The surface this binder covers lies on a DUF309 domain-containing protein from Bacteroidota. It is built mostly from helices, with a loop near the chain's end running alongside, and it mixes basic, greasy and aromatic side chains.

Target: MTDHSELSDVKFEKMFEKGDLPPSLFSHEAHLRLAWLYIKKYGQEKAAEKICKEIKQFDHLHGKGDKFNITVSVAAIKMVDHFIKKSESNDFYTFIKKFSRLKSDFKELLYQHYNLDIFSNKEAKTSFIEPDLLPFD

The binder was a 69-residue chain of three helices.

Starting binder: MSEEEIEEEVDRKIQLLREDGFNNPESLRKVRKKIRKRLREGEDASDEDQDNIWGSASSIADWLEKQKQ

In silico complex, binder last:
């Protein structure tokens, strides 16, 4: 298994939720896939709750359990939801092809919403900080 | 980069934000200033390793619990 795209949506979600998804398959694109699937299924607010709980669990199981950045993860969910609402797509691959800068320029896209460096800020890691430059909506 | 090249790149990035649907004029004015500053100082963080962005994840559960207070 060399890429998360070889898994159906159902199997991808099941393996992730069970902690059976190999960390090597949980790439940036796979994180975007998970976000897209959960937002489409649950809406933004529940998707943020569920993804962050489950990514924290995944990091605890496969990592040190101390690297989660709440502001980056919640901001990512809000950004993905913004693009979902901008143009409906029937599947993740149509979506990410249409909005490929989410894949190629994600860090820059987040930087444009914040003057603060949310990737290095200690408070941003443990508490969600609202965007201080550009709202997500 | 020359100042002319910087302004052209700032204009391009701002136009992409507008096309994305981020159109608040006050917000975009501030973003323009930030982009200009970063370009003058070199873009050392903007398009590097995208696969590592999510690699640090902790404590969203604490944030969600705080929102329920």
């Amino acid at each position: 298994m060399t890429d998360h795209s070889e898994l159906s949506d159902v199997k991808f979600e099941k393996m992730f939720e069970k902690g059976d998804l190999p960390p090597s398959l949980f790439s940036h694109e796979a994180h975007l896939r998970l976000a897209w699937l959960y937002i489409k299924k649950y809406g933004q607010e529940k998707a943020a709750e569920k993804i962050c709980k489950e990514i924290k669990q995944f990091d605890h199981l496969h990592g040190k359990g101390d690297k989660f950045n709440i502001t980056v993860s919640v901001a990512a969910i809000k950004m993905v939801d913004h693009f979902i609402k901008k143009s409906e797509s029937n599947d993740f691959y149509t979506f990410i092809k249409k909005f490929s800068r989410l894949k190629s320029d994600f860090k820059e896209l987040l930087y444009q919403h914040y003057n603060l460096d949310i990737f290095s800020n200690k408070e941003a890691k443990t508490s969600f900080i609202e965007p201080d430059l550009l709202p997500f909506d | 980069m020359s100042e002319e090249e910087i302004e052209e790149e700032v204009d391009r990035k701002i136009q992409l934000l507008r096309e994305d649907g981020f159109n608040n004029p006050e917000s975009l004015r501030k973003v323009r200033k930030k982009i200009r500053k970063r370009l003058r100082e070199g873009e050392d963080a903007s398009d590097e390793d995208q696969d590592n962005i999510w690699g640090s994840a902790s404590s969203i559960a604490d944030w969600l619990e705080k929102q329920k207070q």

Its first helix lay near the target's H82, F83, R101, E108 and Q112. There, binder K13 and D20 formed salt bridges with target E108 and R101. The second helix ran beside target Y111 and the L133–L134 stretch. The loop after it placed binder I53 and W54 among target H28, H31, F106 and K107, and the third helix touched target K67. Every structure and outcome described here was computed by a prediction model; none has been tested at the bench.

## Candidate 1: F22I, L28I, R38Y, I53V

In the template, binder F22 rested against target H82, H113, L134 and F136, and binder I53 against F106, K107 and F119. Binder L28 met L134 only marginally, as R38 did E108 and Y111. The four substitutions together, versus the template: much weaker, by prediction. The template was kept. The model settled on no trustworthy placement for this variant, so its new contacts cannot be described. One possible factor is that isoleucine at 22 lacks the aromatic ring that had faced the target's histidines, but the four changes were not separated.

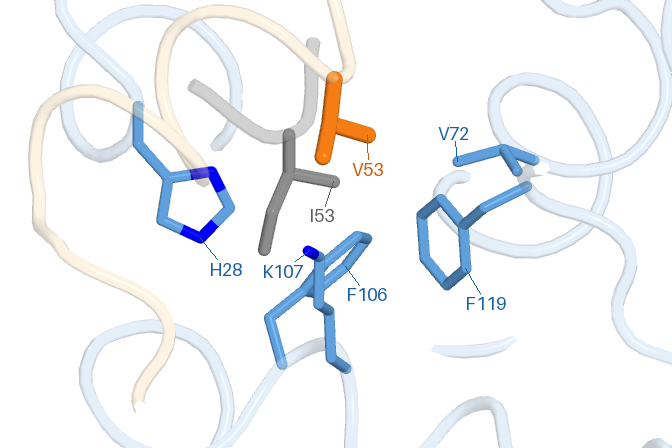
Close-up of I53V, with the old side chain in gray, the new one in orange and target residues H28, V72, F106, K107 and F119 in blue. Throughout, dashed lines are the polar contacts of just the one model drawn; the text goes by what most predictions agree on, which may be fewer bonds.

## Candidate 2: L17Y, E19T, K34R, S59N

Binder L17 sat against target Q112 and L134. The backbone of binder E19 hydrogen-bonded to K86, while the side chain of K34 hydrogen-bonded to the backbone of Y111 and Y114 and lay along L133. Binder S59 had no lasting contact. Given L17Y, E19T, K34R and S59N, the model would expect binding that was greatly diminished, and the template stayed. Again no reliable pose emerged. Tyrosine is bulkier and more polar than leucine, which may have suited the space at 17 poorly, though any of the four could have contributed.

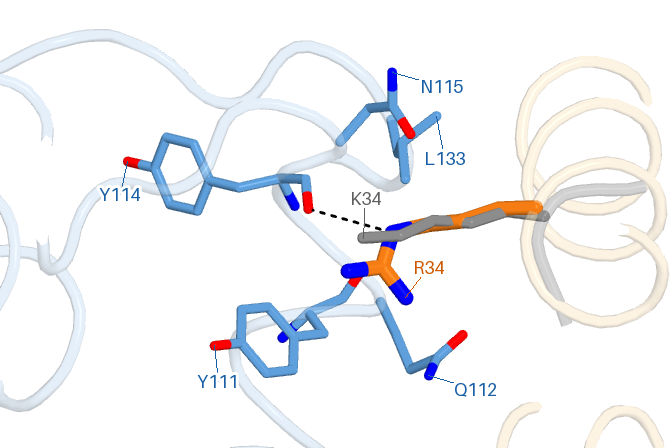
Close-up of K34R, with target residues Y111, Q112, Y114, N115 and L133.

## Candidate 3: K13N, K30M, A57Y, K66N

Binder K13 formed a salt bridge with target E108, and K30 lay against L133. Binder A57 grazed D59, and K66 touched nothing steadily. According to the prediction, the variant with all four substitutions bound the target worse than the template, which was retained. The new N13 had only a slight contact with Q112. M30 still covered L133, Y57 reached P23, and the side chain of N66 hydrogen-bonded to the backbone of H62. Binder R38 also picked up a salt bridge with E108. Asparagine carries no charge, so the lost pairing at 13 may have cost more than the new contacts returned; the combination leaves this unproven.

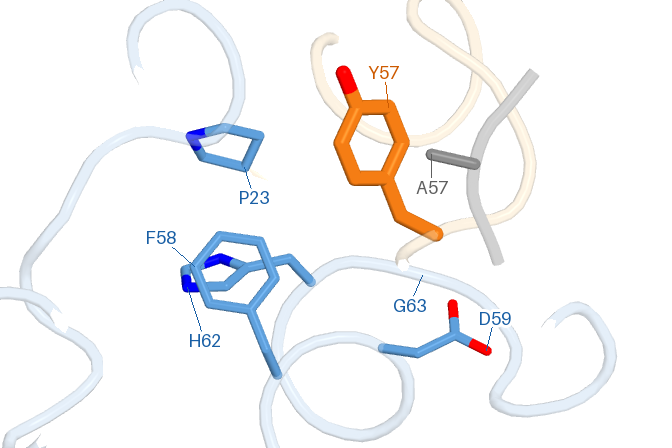
Close-up of A57Y, the old binder laid onto the new pose, with target residues P23, F58, D59, H62 and G63.

## Candidate 4: I60P

Binder I60, in the third helix, had no steady contact with the target. The binder was altered by I60P alone, and its predicted grip on the target was thereby kept about as it was. The template did not change. P60 also touched nothing steadily. Elsewhere, the backbone of binder A57 gained a hydrogen bond to target D59, and binder D62 a salt bridge with K67. A position away from the target would be expected to matter little, but the contacts do not explain why these gains brought no benefit.

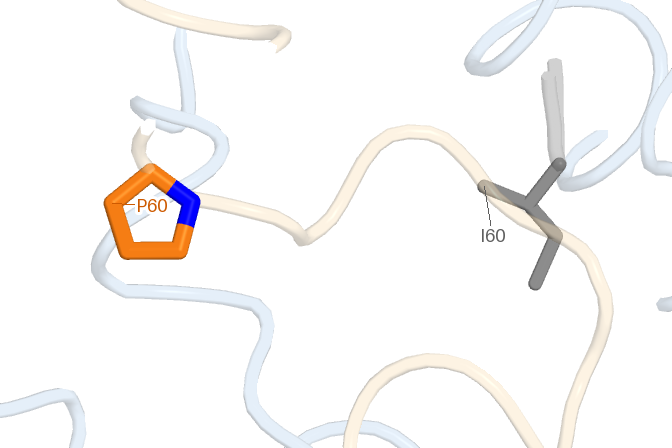
Close-up of I60P, the old binder laid onto the new pose, with no target residue close enough to be drawn.

## Candidate 5: L17M, I35V, E48Q, A61H

Binder L17 lay against target Q112 and L134, and I35 came marginally near Q112. Binder E48 held a salt bridge with K107, while A61 had no steady contact. Together, L17M, I35V, E48Q and A61H made predicted binding weaker, and the template was carried on unchanged. M17 kept both of leucine's neighbors, but V35, Q48 and H61 had no lasting contacts. Binder K30 lost its place against L133, though R38 gained a salt bridge with E108. Glutamine is neutral and cannot replace glutamate's charge pairing with K107, a plausible but unisolated part of the loss.

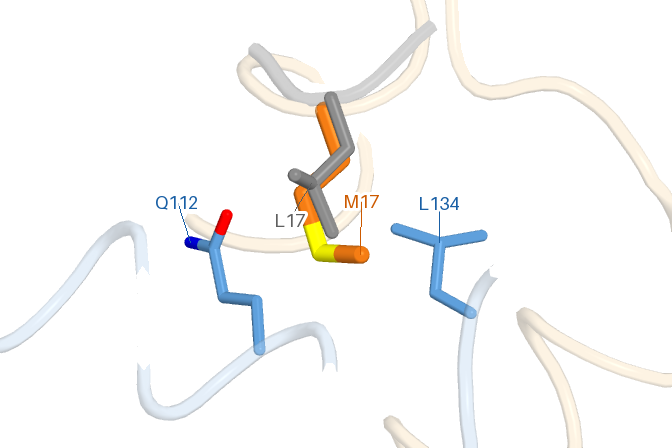
Close-up of L17M, with target residues Q112 and L134.

## Candidate 6: S58W

Binder S58, on the third helix, rested against target K67. Variant S58W, judged against the target, showed about no change in predicted affinity, so the template remained. W58 turned to target P23 and F58 instead of K67. The larger aromatic surface found greasy neighbors, but losing the earlier contact may have offset them.

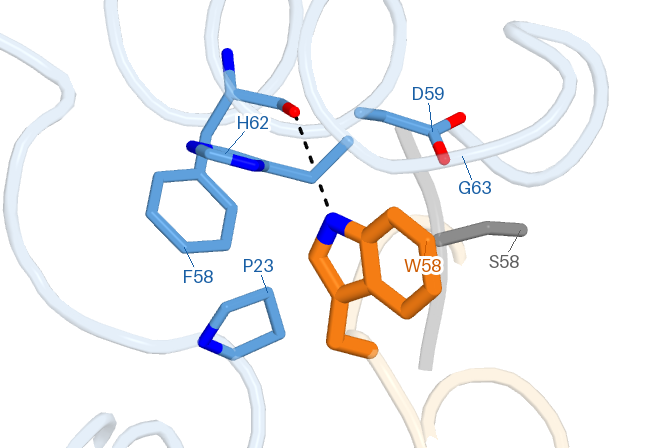
Close-up of S58W, the old binder laid onto the new pose, with target residues P23, F58, D59, H62 and G63.

## Candidate 7: G21Q, S27N, R38Y, S56M

Binder G21 made slight contact with target H82 and K86. The side chain of binder S27 hydrogen-bonded to the backbone of L133 and also lay against L134. Binder R38 was marginally near E108 and Y111, and S56 had no steady contact. The four substitutions versus the template: much weaker, by prediction. The template stayed in place. No dependable pose was found, so the new contacts are unknown. Glutamine is far larger than glycine and might have crowded the turn at 21, but the test does not single it out.

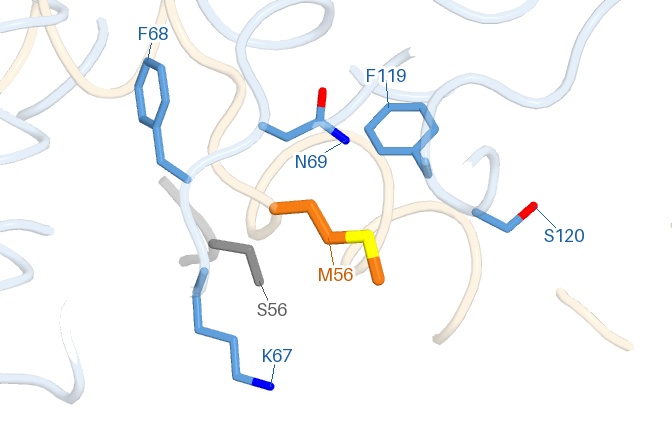
Close-up of S56M, the variant laid onto the earlier design's pose, with target residues K67, F68, N69, F119 and S120.

## Candidate 8: S58T

Binder S58 again began against target K67. Given S58T, the model would expect binding that was essentially unaltered, and the template was not replaced. T58 had no steady contact, while binder R38 came to rest against target Y111. Serine and threonine are both small and polar, so a modest effect is unsurprising; the K67 contact seems to have been dispensable.

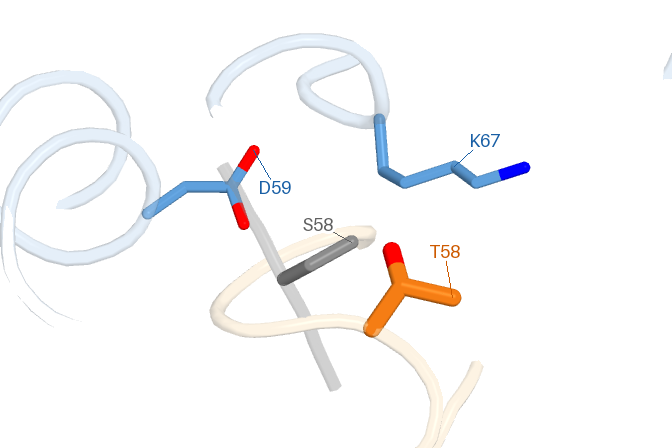
Close-up of S58T, the old binder laid onto the new pose, with target residues D59 and K67.

## Candidate 9: R38F, D51F, S58E, L64Q

Binder R38 had marginal contact with target E108 and Y111, and D51 with S27 and H28. Binder S58 lay against K67, and L64 had no steady contact. According to the prediction, the variant with these four substitutions bound the target far worse than the template, which was kept. With no trustworthy pose, the contacts cannot say why. L64Q put a polar side chain where a greasy one had been, possibly disturbing the binder itself, but the blame cannot be assigned.

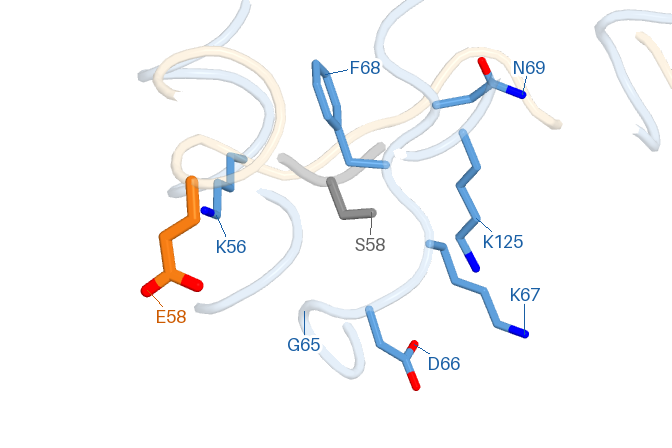
Close-up of S58E, the variant laid onto the earlier design's pose, with target residues K56, G65, D66, K67, F68, N69 and K125.

## Candidate 10: D20I

Binder D20 did several jobs near the end of the first helix. It formed a salt bridge with target R101, rested against F83, and hydrogen-bonded to H82 through its backbone. The binder was altered by D20I alone, and its predicted grip on the target was thereby greatly loosened. The template was retained. The model could not place the variant reliably. Isoleucine has no charge to pair with R101, which probably accounts for much of the loss, since nothing else was changed.

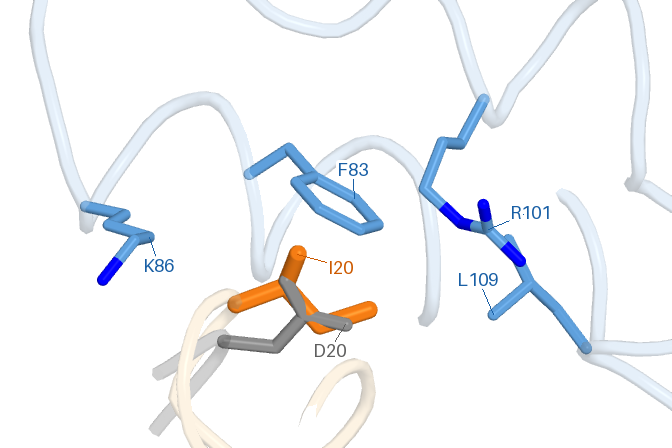
Close-up of D20I, with target residues F83, K86, R101 and L109.

## Candidate 11: F22R, S27H, V31F, R38A

Binder F22 sat among target H82, H113, L134 and F136. The side chain of S27 hydrogen-bonded to the backbone of L133 and touched L134. Binder V31 lay against Q112, L133 and L134, and R38 came marginally near E108 and Y111. Together, F22R, S27H, V31F and R38A made predicted binding much weaker, and the template was unchanged. No confident placement was available. F22R put a positive charge into a largely greasy and aromatic setting, a likely contributor, though not an isolated one.

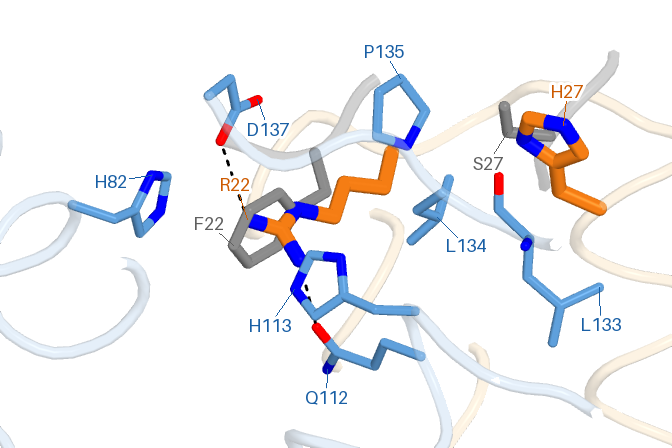
Close-up of F22R and S27H, with target residues H82, Q112, H113, L133, L134, P135 and D137.

## Candidate 12: E48Y, S58Y, S59Y, I60H

Binder E48 held its salt bridge with target K107, and S58 rested against K67. Binder S59 and I60 had no steady contacts. The variant with these four substitutions, judged against the target, showed about no change in predicted affinity, and the template stayed. Y48 still lay against K107, now without the charge pairing. Y58 reached P23, S24, F26 and S27 on the target, H60 touched K64, and Y59 found no steady partner. The new aromatic contacts may have balanced the lost salt bridge.

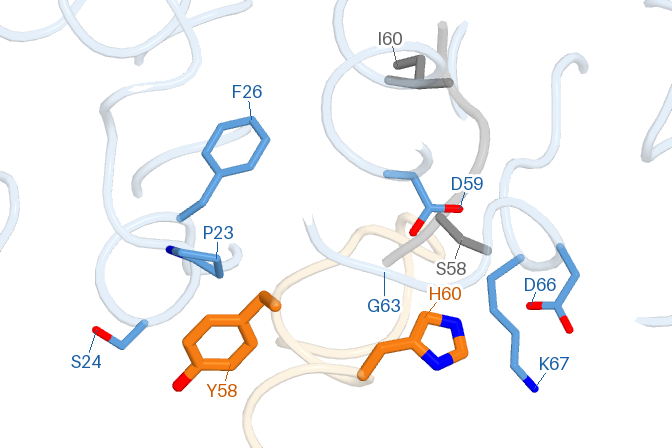
Close-up of S58Y and I60H, the old binder laid onto the new pose, with target residues P23, S24, F26, D59, G63, D66 and K67.

## Candidate 13: R38E

Binder R38 had only marginal contact with target E108 and Y111. R38E versus the template: about equivalent, by prediction. The template was kept. E38 retained a marginal contact with Y111 but none with E108. Reversing the charge beside an acidic residue might have been expected to hurt, but so slight a contact probably had little to lose.

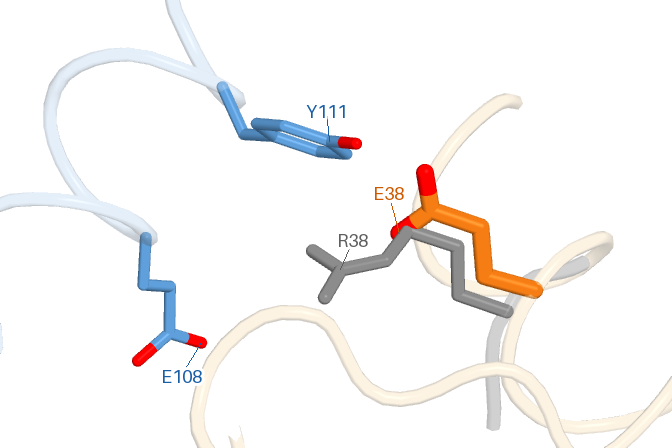
Close-up of R38E, with target residues E108 and Y111.

## Candidate 14: F22W

Binder F22, in the turn between the first two helices, rested against target H82, H113, L134 and F136. Given F22W, the model would expect binding that was improved, and this variant became the new template. W22 lay against H82, F83, H113 and L134, and its side chain hydrogen-bonded to the backbone of F136. Binder K34 also gained contact with Y111 and N115, and R38 with Y111, while W54 lost its contact with F106. Tryptophan combines a larger aromatic surface with a polar N–H group, which fits both the wider contact and the added hydrogen bond.

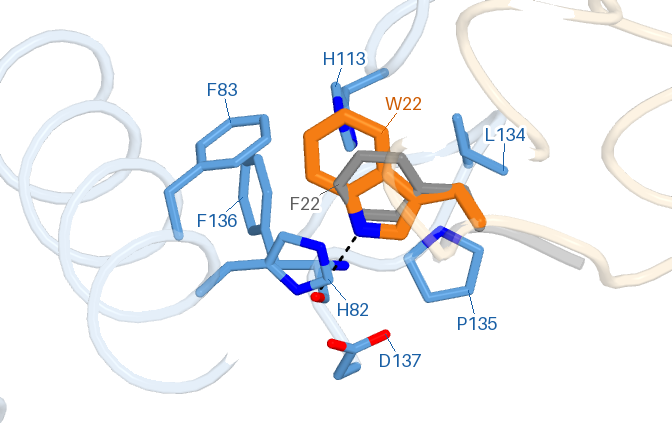
Close-up of F22W, with target residues H82, F83, H113, L134, P135, F136 and D137.

## Candidate 15: E3P, S27H, E43F, I53V

Now carrying W22, the template had binder S27 hydrogen-bonded through its side chain to the backbone of target L133 and resting against L134. Binder I53 lay against F106, while E3 and E43 had no steady contacts. According to the prediction, the variant with all four substitutions bound the target better than the template, and it replaced the template. H27 rested against P135, F43 against Y111, and V53 against F106 and K107; P3 touched nothing steadily. Binder K34 exchanged its bonds to the backbone of Y111 and Y114 for one to N115. Binder I35 met Q112, and R38 hydrogen-bonded to the backbone of Y111. The aromatic pairing of F43 with Y111 may have helped, but the gain belongs to the group.

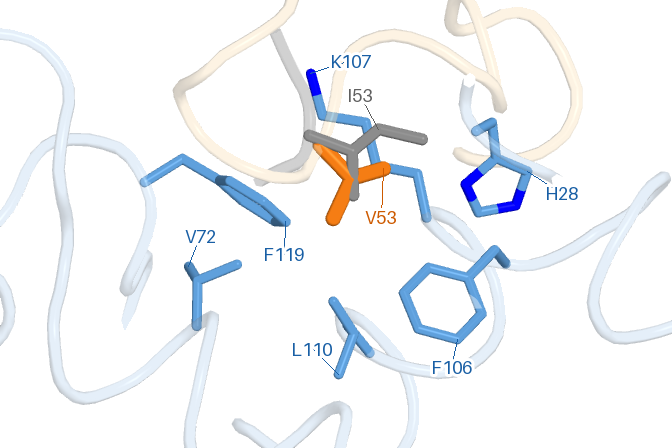
Close-up of I53V, with target residues H28, V72, F106, K107, L110 and F119.

## Candidate 16: A57P

Binder A57 had no steady contact in the current template. The binder was altered by A57P alone, and its predicted grip on the target was thereby kept about as it was. The template was not replaced. P57 rested against target F58, D59 and H62. Binder K34 returned to the backbone of Y111 and Y114 and gave up N115, while R38 lost its contacts with Y111. The gains and losses may simply have balanced.

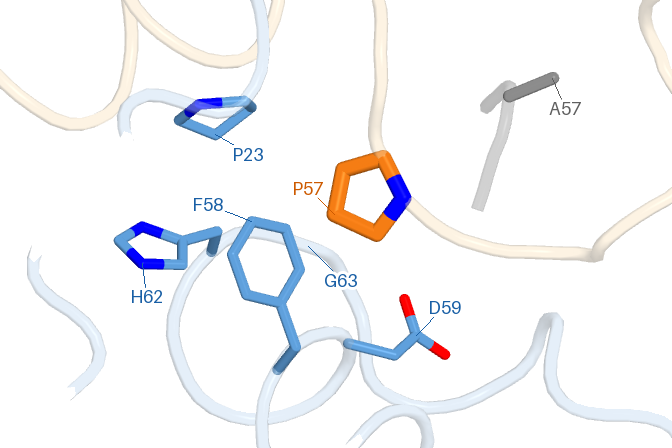
Close-up of A57P, the old binder laid onto the new pose, with target residues P23, F58, D59, H62 and G63.

## The design that resulted

The best design was the variant from candidate 15, carrying E3P, F22W, S27H, E43F and I53V. It was predicted to bind far better than the starting binder.

Final binder: MSPEEIEEEVDRKIQLLREDGWNNPEHLRKVRKKIRKRLREGFDASDEDQDNVWGSASSIADWLEKQKQ

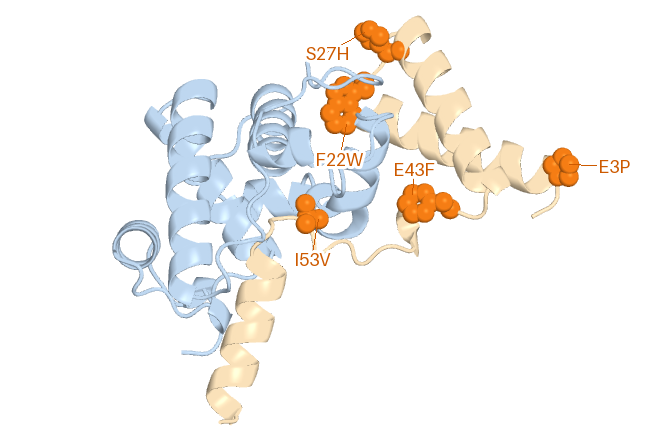
The whole final complex, with the target in pale blue, the binder in pale orange and the side chains that differ from the start shown as orange spheres.

## What this target wants from a binder

The predictions favor an acid at binder position 20, facing target R101. D20I, tested alone, was the clearest loss. They also favor a large aromatic at position 22, beside target H82, F83, H113 and L134. Tryptophan improved on phenylalanine by itself, whereas isoleucine and arginine appeared only in losing groups.

Other charge pairings deserve respect but less certainty. Binder K13 faces target E108, and losing its charge accompanied a weaker group. Binder E48 faces K107; its neutral glutamine variant also fell in a weaker group, yet tyrosine there was tolerated in another. Leucine at 17 suits the space by Q112 and L134, and both replacements came in losing groups.

Beside target Y111, an aromatic at position 43 is promising, though it was tested only in company. Histidine at 27 and valine at 53 each appeared in both a losing and a winning group, so neither is good or bad by itself. Position 38 accepted a charge reversal when tested alone, so the losses of groups containing its other variants cannot be pinned on it.

On the third helix, positions 57, 58 and 60 each tolerated single substitutions without gain. New contacts there were not enough to improve predicted binding. The predictions therefore favor keeping the acid at 20, filling the aromatic site at 22, and avoiding the removal of charges that already have partners. They also favor testing substitutions singly wherever a group leaves the cause unclear.